The surface this nanobody covers on NusB, a transcription antitermination protein from Alphaproteobacteria, is made of helices and their adjoining loops. It mixes aromatic and aliphatic side chains with polar and charged ones, offering a binder both greasy patches and hydrogen-bonding partners.

The target sequence: MSDPSQEAASDRRARLRRSARLSAVQALYQMETSGSGAKAVVKEFRDHRFGYEDEPGDYVETDEDFFENLVTGIVSIQADVDKRISGVLKEGWKLSRLDATVRAILRAGGYELIARKDVPPAVVINEYVDVAHAFFEGTEPGFVNATLDALAKQVRDA

The starting nanobody, 125 residues long: EVQLQASGGGFVQPGGSLRLSCAASGYTFSLIAMGWFRQAPGKEREFVSAILLIGRGKTYYADSVKGRFTISRDNSKNTVYLQMNSLRAEDTATYYCAPLFFGANGLRPSSFNYWGQGTQVTVSS

Here is the predicted structure of the unmutated complex.
């Protein structure tokens, strides 16, 4: 028999990483719209968004270290991330004119494709398409998919 | 000081309609989402509806209210609304609003948990 506690821990780790990606996109959006720096936004999330629930056992958890790595990492190389995303957008499209939430998703996914080579590109793309589905019902998840796929071909060319 | 003001409750006959409002003030950060919860006497607080304040305003509904309730937003007023139609006796409760964010299992209230007094909705013949 497989060890149920090991399987639950693996599923929990994946769920916590997914939560961290969702949170990083929310943090990036908040930074852009509020002008807050990365350090302030990470602190706000740790203080007010993570680790609390209304009832016992309904604890909302995230991989907070992975979240902080994403936010600070994206900021540290944002110019390179933005340049590479812009390079794969269709003619006439500009990153600065996209919906701010779509831009945050592309920045986070682009960062992972560029800087987190330990994660397969298909996994990164699927995770950020899922993030797009959390925020949008329209064409945006398909646009995220196409854009990150094009970016992966440039930065993960194997 | 963070303030959440839910209003618009009242007394209504079955089949009737009410519109609730929730205004948030005192936050120093951009809110991502807001939601409605309700609590009847002797029962646990339950999720009713949510709307994203970002993006294109994706909405969420509890199964028990789908098709009858419509959530909407006015971001310029930092306010969300809940249009409640085809009201039933089981909709009787105190209605609360709260800021929400995405956690691992979907939208959740923040650790802030500042619910306020809520607004009473009573559906009775």
């Amino acid at each position: 028999m497989s060890d149920p506690s090991q399987e639950a821990a693996s599923d929990r780790r994946a769920r916590l990483r997914r939560s961290a990606r969702l949170s990083a996109v929310q943090a990036l959006y908040q930074m852009e719209t509020s002008g807050s720096g990365a350090k302030a936004v990470v602190k706000e999330f740790r203080d007010h968004r993570f680790g609390y629930e209304d009832e016992p056992g309904d604890y909302v958890e995230t991989d907070e270290d992975f979240f902080e790595n994403l936010v600070t990492g994206i900021v540290s190389i944002q110019a390179d991330v933005d340049k590479r995303i812009s390079g794969v957008l269709k003619e006439g499209w500009k990153l600065s004119r996209l919906d701010a939430t779509v831009r945050a998703i592309l920045r986070a996914g682009g960062y992972e494709l560029i800087a987190r080579k330990d994660v397969p590109p298909a996994v990164v793309i699927n995770e950020y398409v899922d993030v797009a589905h959390a925020f949008f019902e329209g064409t945006e998840p398909g646009f995220v998919n196409a854009t990150l796929d094009a970016l992966a071909k440039q930065v993960r060319d194997a | 000081e963070v303030q959440l003001q839910a209003s618009g409750g009242g007394f209504v006959q079955p089949g009737g309609s009410l519109r609730l409002s929730c205004a948030a003030s005192g936050y120093t950060f951009s809110l991502i989402a807001m939601g409605w919860f309700r609590q009847a006497p002797g029962k646990e607080r339950e999720f009713v509806s949510a709307i994203l304040l970002i993006g294109r305003g994706k909405t969420y509904y509890a199964d028990s209210v789908k098709g009858r309730f419509t959530i909407s937003r006015d971001n310029s007023k930092n306010t969300v609304y809940l249009q409640m139609n085809s009201l039933r006796a089981e909709d009787t409760a105190t209605y609360y609003c709260a800021p929400l964010f995405f956690g691992a299992n979907g939208l959740r209230p923040s650790s802030f948990n500042y619910w306020g007094q809520g607004t009473q909705v009573t559906v009775s013949s």

All structures and outcomes here come from computational predictions of the interface, and none is measured. Residues are numbered sequentially along each chain, with no antibody numbering scheme. Each variant is built on the current lead, the best design up to that point.

## Variant 1: I54M

The first replacement is I54M, in the binder's CDR2 loop, where isoleucine rests against the target's Y29 and F135. Relative to the starting design, I54M is predicted to bind better, and it becomes the current lead.

Methionine keeps those neighbours and also reaches the target's Q26 and T101, while the backbone of binder L53 gains a hydrogen bond to target Y29. A longer, unbranched side chain probably follows this surface more closely than the stiffer isoleucine can.

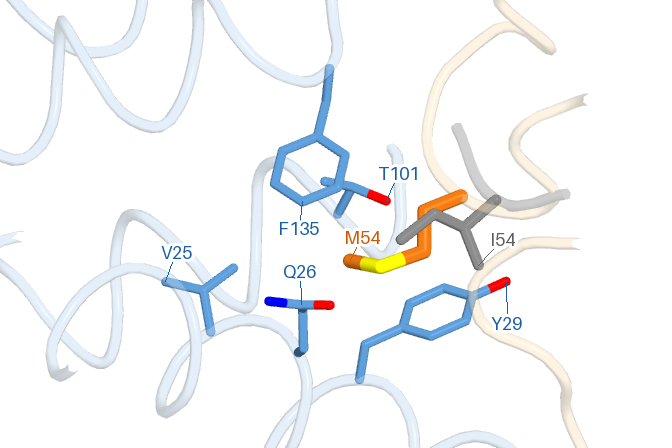
I54M, with the old side chain in gray, the new one in orange and target residues V25, Q26, Y29, T101 and F135 in blue. Throughout, dashed lines are the polar contacts of just the one model drawn; the text follows the consensus of the predictions, so the two can differ.

## Variant 2: L31V and F101V

Consider L31V with F101V. In CDR1, L31 grazes target Y29, and in CDR3, F101 lies against target R49. Predicted affinity is lowered, and the lead stands.

V31 brushes target Q26, V101 still meets R49, and binder I32 gains contact with target F135. However, hydrogen bonds from binder S30 to target T33 and from the binder's F102 backbone to Q26 disappear, as does the contact of binder S111 with target Y52. The smaller side chains may let the loops shift, though neither can be blamed alone.

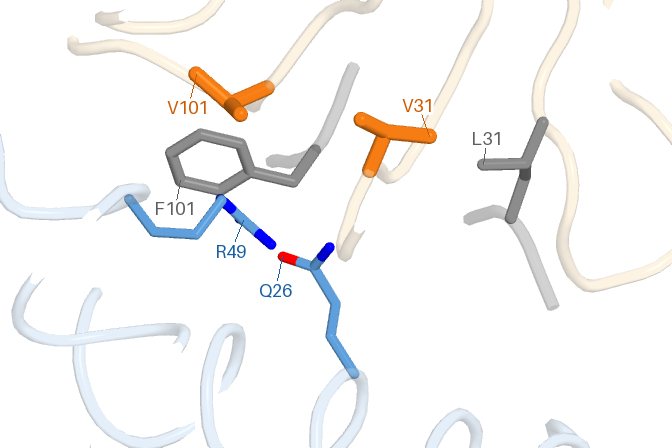
L31V and F101V, with target residues Q26 and R49.

## Variant 3: M54F

M54F puts a ring where the binder's methionine nestles among target Q26, Y29, T101 and F135. All told, this variant is predicted to bind far more weakly than the lead and is dropped.

The prediction gives no reliable placement on the target, so there are no new contacts to read. A rigid ring may be too bulky for a space that accepts isoleucine and methionine.

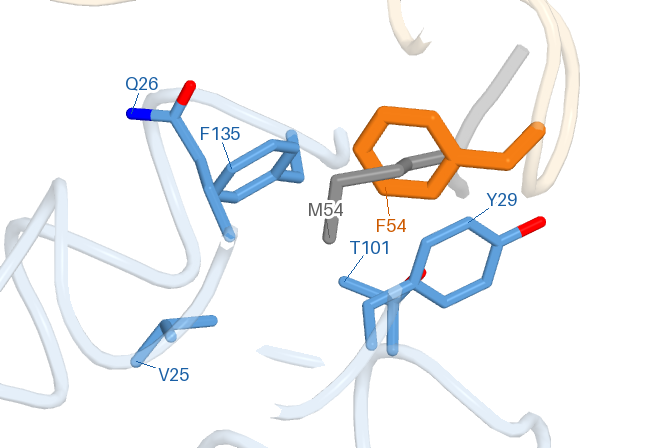
M54F, with target residues V25, Q26, Y29, T101 and F135.

## Variant 4: M54Y

M54Y replaces the same methionine, between target Q26, Y29, T101 and F135, with tyrosine. Computed affinity turns out far lower, so M54 stays.

Again, no trustworthy bound arrangement emerges. Adding a hydroxyl does not rescue the ring, which supports the idea that shape is the obstacle.

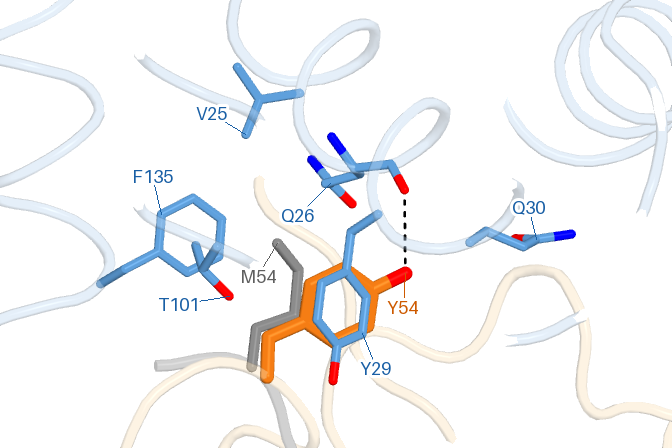
M54Y, with target residues including Q26, Y29, Q30, T101 and F135.

## Variant 5: L52M

L52M alters a CDR2 leucine that leans on target F135. As a result, predicted affinity is lost relative to the lead, and leucine is retained.

Methionine leans on F135 too, so the contacts do not explain the drop. Leucine's compact branch may simply fit the ring better.

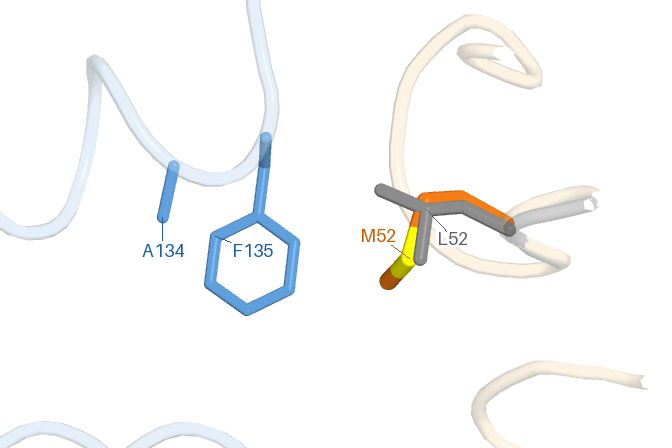
L52M, with target residues A134 and F135.

## Variant 6: F102T

F102T replaces a CDR3 ring that touches target L22, Q26, A134 and F135, at a position whose backbone hydrogen-bonds to Q26. Relative to the current lead, F102T is expected to bind worse and is set aside.

Threonine still touches L22 and hydrogen-bonds to Q26, but gives up A134 and F135. The bond from binder S30 to target T33 also goes. Poorer coverage of the hydrophobic patch is the likely cost.

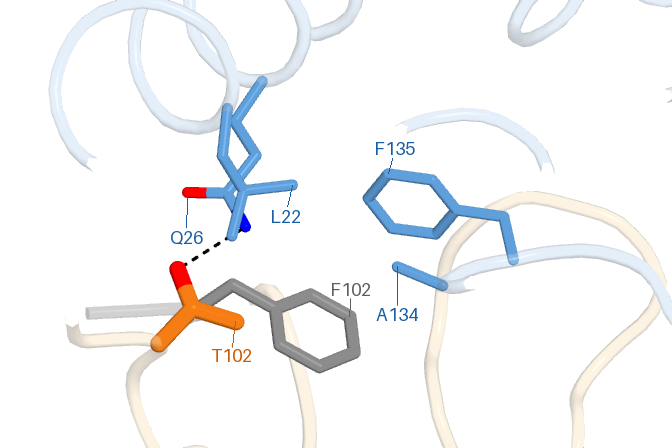
F102T, with target residues L22, Q26, A134 and F135.

## Variant 7: F102S

Consider F102S, which puts serine in place of that same ring against target L22, Q26, A134 and F135. Modelled affinity is sharply lowered, and the lead is unchanged.

Serine only skims target Q26 and V60, and the backbone hydrogen bond is gone. The decline from phenylalanine through threonine to serine suggests that this position needs nonpolar bulk.

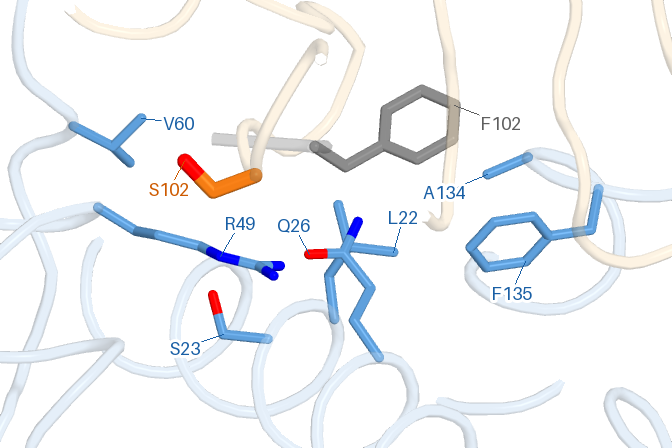
F102S, with target residues including L22, Q26, V60, A134 and F135.

## Variant 8: L52W

L52W returns to the binder leucine beside target F135, this time with tryptophan. All told, the variant is predicted to bind much more weakly and is discarded.

Tryptophan contacts F135, but binder F102 no longer does. Elsewhere, binder R108 gains a salt bridge to target D58 and binder F112 meets target Y52, evidently without compensating. The large indole may crowd CDR3 away from a target residue that both loops share.

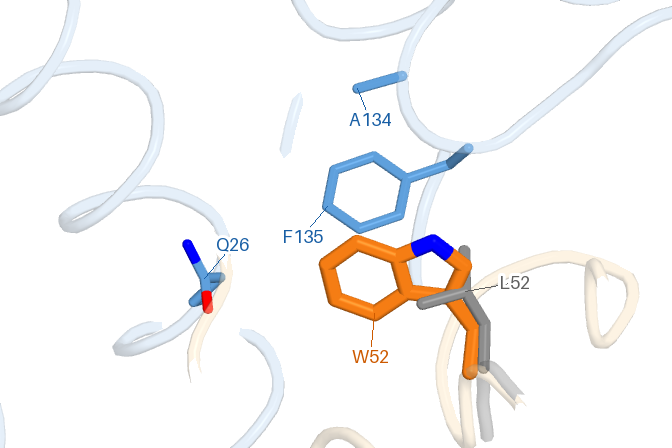
L52W, with target residues Q26, A134 and F135.

## Variant 9: G55N

G55N adds a side chain to a CDR2 glycine whose backbone hydrogen-bonds to target T101. Predicted affinity turns out lower, so glycine stays.

Asparagine touches target F136, but the T101 bond vanishes and binder R56 loses its own contact with F136. Glycine permits tight turns and close backbone approaches, and this loop probably relies on that freedom.

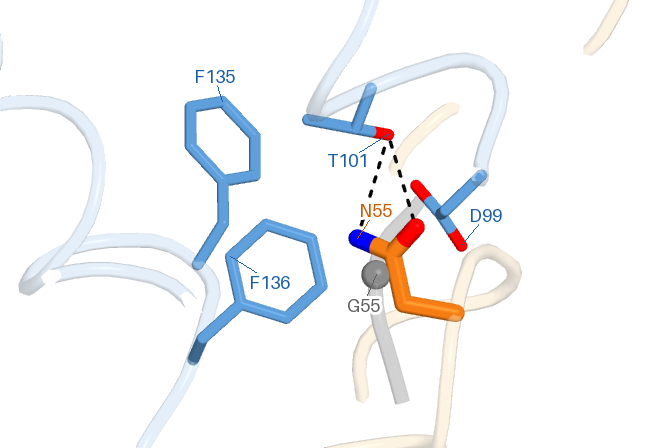
G55N, with target residues D99, T101, F135 and F136.

## Variant 10: A104G

A104G trims a CDR3 alanine that sits lightly against target S19, V60 and E61. Predicted affinity is neither clearly gained nor lost, and the lead keeps alanine.

Glycine just brushes V60, and binder F101 now contacts V60 as well. The alanine's methyl group seems to contribute little.

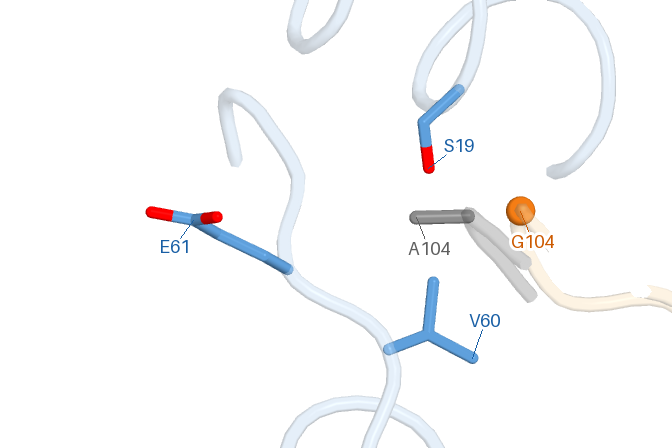
A104G, with target residues S19, V60 and E61.

## Variant 11: R56S and F101Y

This variant pairs R56S with F101Y. In CDR2, R56 touches target F136 and forms a salt bridge with target E140, while in CDR3, F101 lies along target R49. Relative to the current lead, the pair is predicted to bind better, and both replacements carry forward.

Serine gives up the salt bridge but stays against F136 and hydrogen-bonds to the backbone of target F135, through both its own backbone and its side chain. Tyrosine preserves the R49 contact, while binder S111 loses touch with target Y52. Close backbone bonds may be worth more than a flexible salt bridge, but the two replacements are not tested separately.

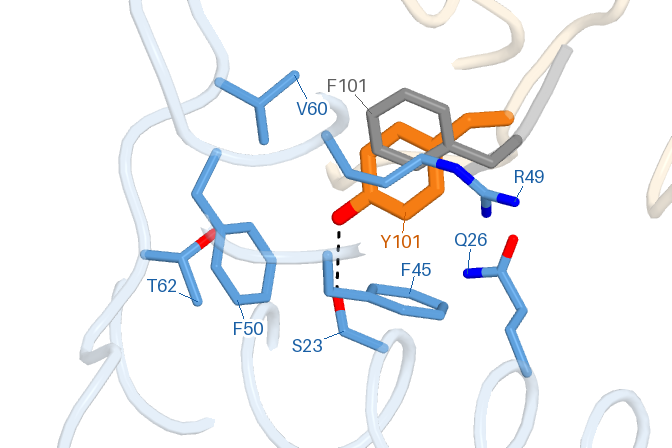
F101Y, with target residues including Q26, F45, R49, F50 and V60.

## Variant 12: F29G, F102L and A104V

Consider F29G, F102L and A104V together. In the lead, CDR1's F29 only grazes target Q30, S34, E44 and R49. Binder F102 covers target L22, A134 and F135, and binder A104 skims target S19, L22 and V60. Predicted affinity is raised, and this variant takes the lead.

G29 lightly touches target T33 and S34. Leucine keeps L22, F135 and the backbone bond to target Q26, and valine settles against target R18 and S19. Binder R108 now rests on target D58 and bonds to its backbone, while binder S30 loses its bond to T33. Plausibly, leucine supplies enough nonpolar bulk while valine extends the contact surface, although the credit belongs to the set.

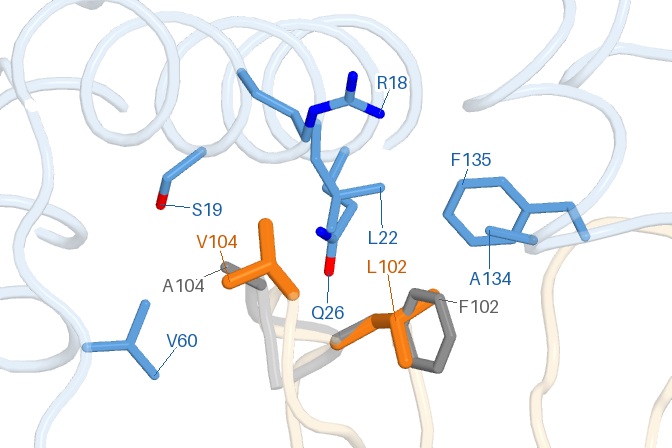
F102L and A104V, with target residues including R18, S19, L22, Q26 and F135.

## Variant 13: F112Y

F112Y adds a hydroxyl to a CDR3 ring lying against target H48. All told, the variant is modelled to bind about as well as the lead and is not adopted.

Tyrosine keeps H48 and adds a hydrogen bond to target E44. That bond may do little more than replace the ones both groups would make with water.

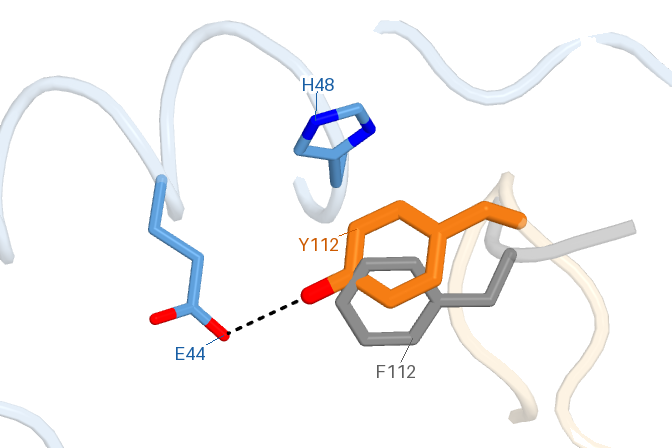
F112Y, with target residues E44 and H48.

## Variant 14: L31I and S56G

L31I changes a CDR1 residue in faint contact with target Y29, and S56G changes the CDR2 serine that bonds to the backbone of target F135 and touches F136. Computed affinity turns out essentially unchanged, and neither is kept.

Isoleucine makes no lasting contact, and glycine retains only the backbone-to-backbone bond. Binder L53, K58 and R108 also lose interactions with target Y29, F136 and D58, respectively. The tolerance hints that the backbone at position 56 matters more than its side chain.

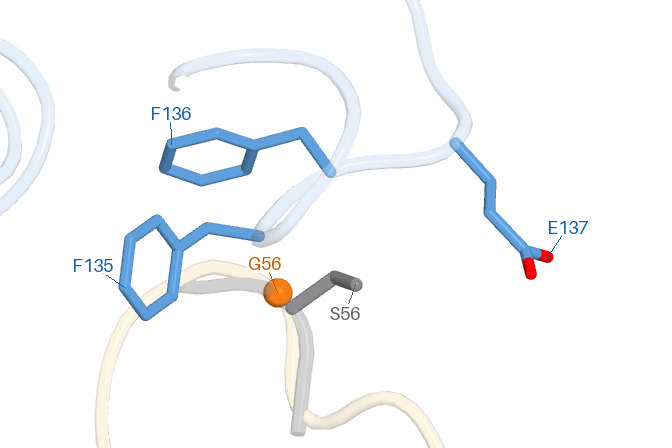
S56G, with target residues F135, F136 and E137.

## Variant 15: S110A

S110A removes the hydroxyl from a CDR3 serine at the fringe of target H48, R49 and Y52. As a result, little predicted affinity is gained or lost, and the lead holds.

Alanine grazes only H48, and binder R108 loses its contacts with target D58 and V60. Both the hydroxyl and those contacts appear dispensable.

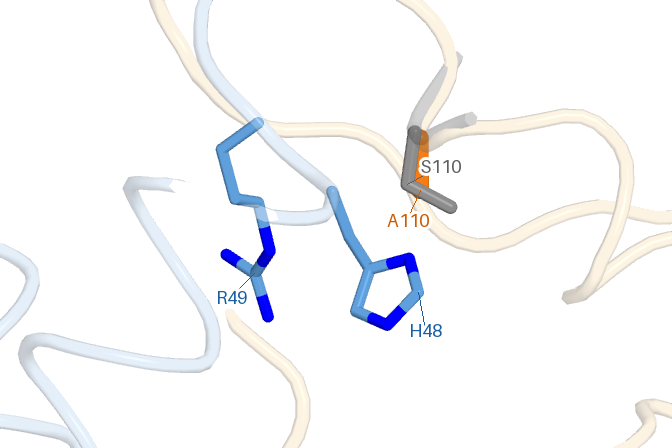
S110A, with target residues H48 and R49.

## Variant 16: L102T and N113E

L102T and N113E both fall in CDR3. L102 touches target L22 and F135, with a backbone bond to target Q26, while N113 has no consistent partner. Relative to the current lead, the pair is predicted to bind worse and is dropped.

Threonine keeps the same partners and glutamate finds none, so the contacts offer no explanation. A smaller, more polar residue at 102 would fit the earlier F102T result, but the added negative charge could also matter.

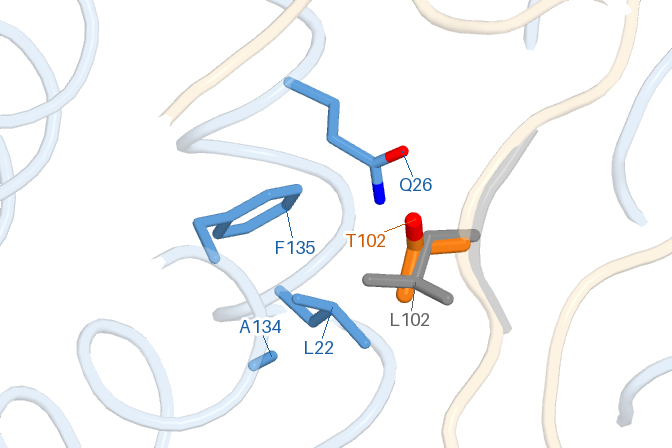
L102T, with target residues L22, Q26, A134 and F135.

## Variant 17: F112L

Consider F112L, which swaps the binder ring beside target H48 for leucine. Predicted affinity is neither noticeably raised nor lowered, and phenylalanine remains.

Leucine rests against target Y52 instead. Together with F112Y, this suggests a forgiving position where several sizeable side chains can find a neighbour.

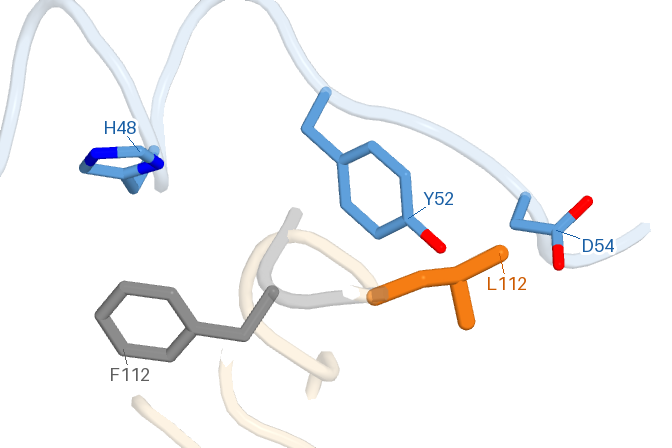
F112L, with target residues H48, Y52 and D54.

## Variant 18: Y27K

Y27K puts lysine in place of a CDR1 tyrosine that only brushes target Q30. Predicted affinity turns out higher, and the replacement is kept.

Lysine makes just a glancing contact with target S36, and binder R108 stops resting against target D58 and V60. These contacts do not account for the gain. A shift in the loop or a longer-range charge effect is possible.

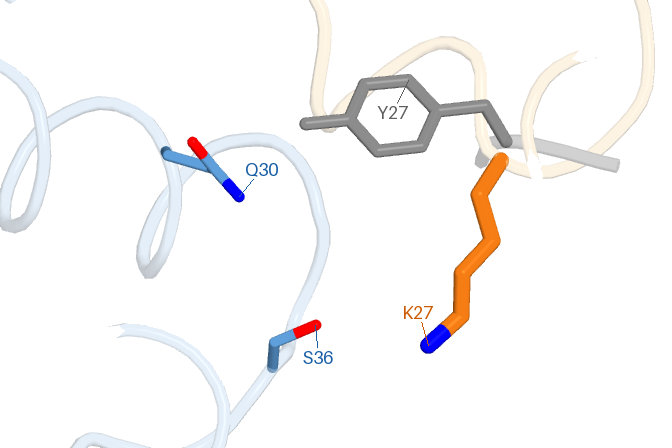
Y27K, with target residues Q30 and S36.

## The resulting design

The best design overall is variant 18, which carries Y27K, F29G, I54M, R56S, F101Y, F102L and A104V. It is predicted to bind far better than the starting nanobody, with a confidently modelled interface.

Its sequence: EVQLQASGGGFVQPGGSLRLSCAASGKTGSLIAMGWFRQAPGKEREFVSAILLMGSGKTYYADSVKGRFTISRDNSKNTVYLQMNSLRAEDTATYYCAPLYLGVNGLRPSSFNYWGQGTQVTVSS

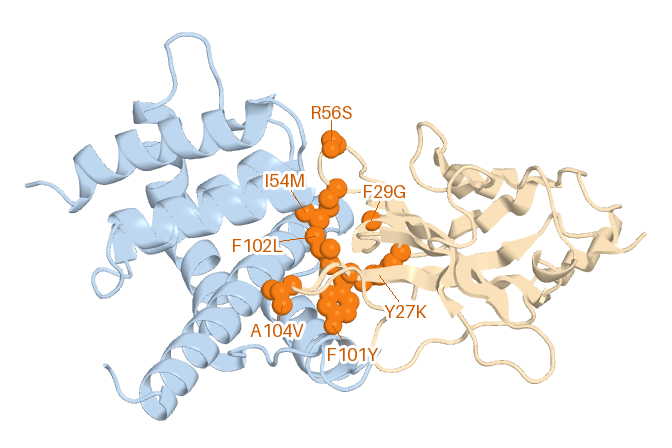
The whole final complex, with the target in pale blue, the binder in pale orange and side chains that differ from the start as orange spheres.

## What this target wants

The predictions favor a binder that surrounds target F135 and the neighbouring L22, Q26 and Y29 with well-fitted hydrophobic side chains. That means leucine at binder position 52, flexible methionine at 54, and leucine or phenylalanine at 102. Around this core they favor backbone hydrogen bonds, with glycine at 55 reaching target T101 and a small residue at 56 pairing with the F135 backbone.

An aromatic residue at binder position 101 against target R49, valine at 104 against target R18 and S19, and glycine at 29 all belong to favored combinations, though their separate effects are unknown. Lysine is preferred to tyrosine at 27 for no clear structural reason, while 110 and 112 tolerate the replacements tried.

The changes to avoid, on these predictions, are aromatic rings at 54, tryptophan or methionine at 52, asparagine at 55 and small polar residues at 102.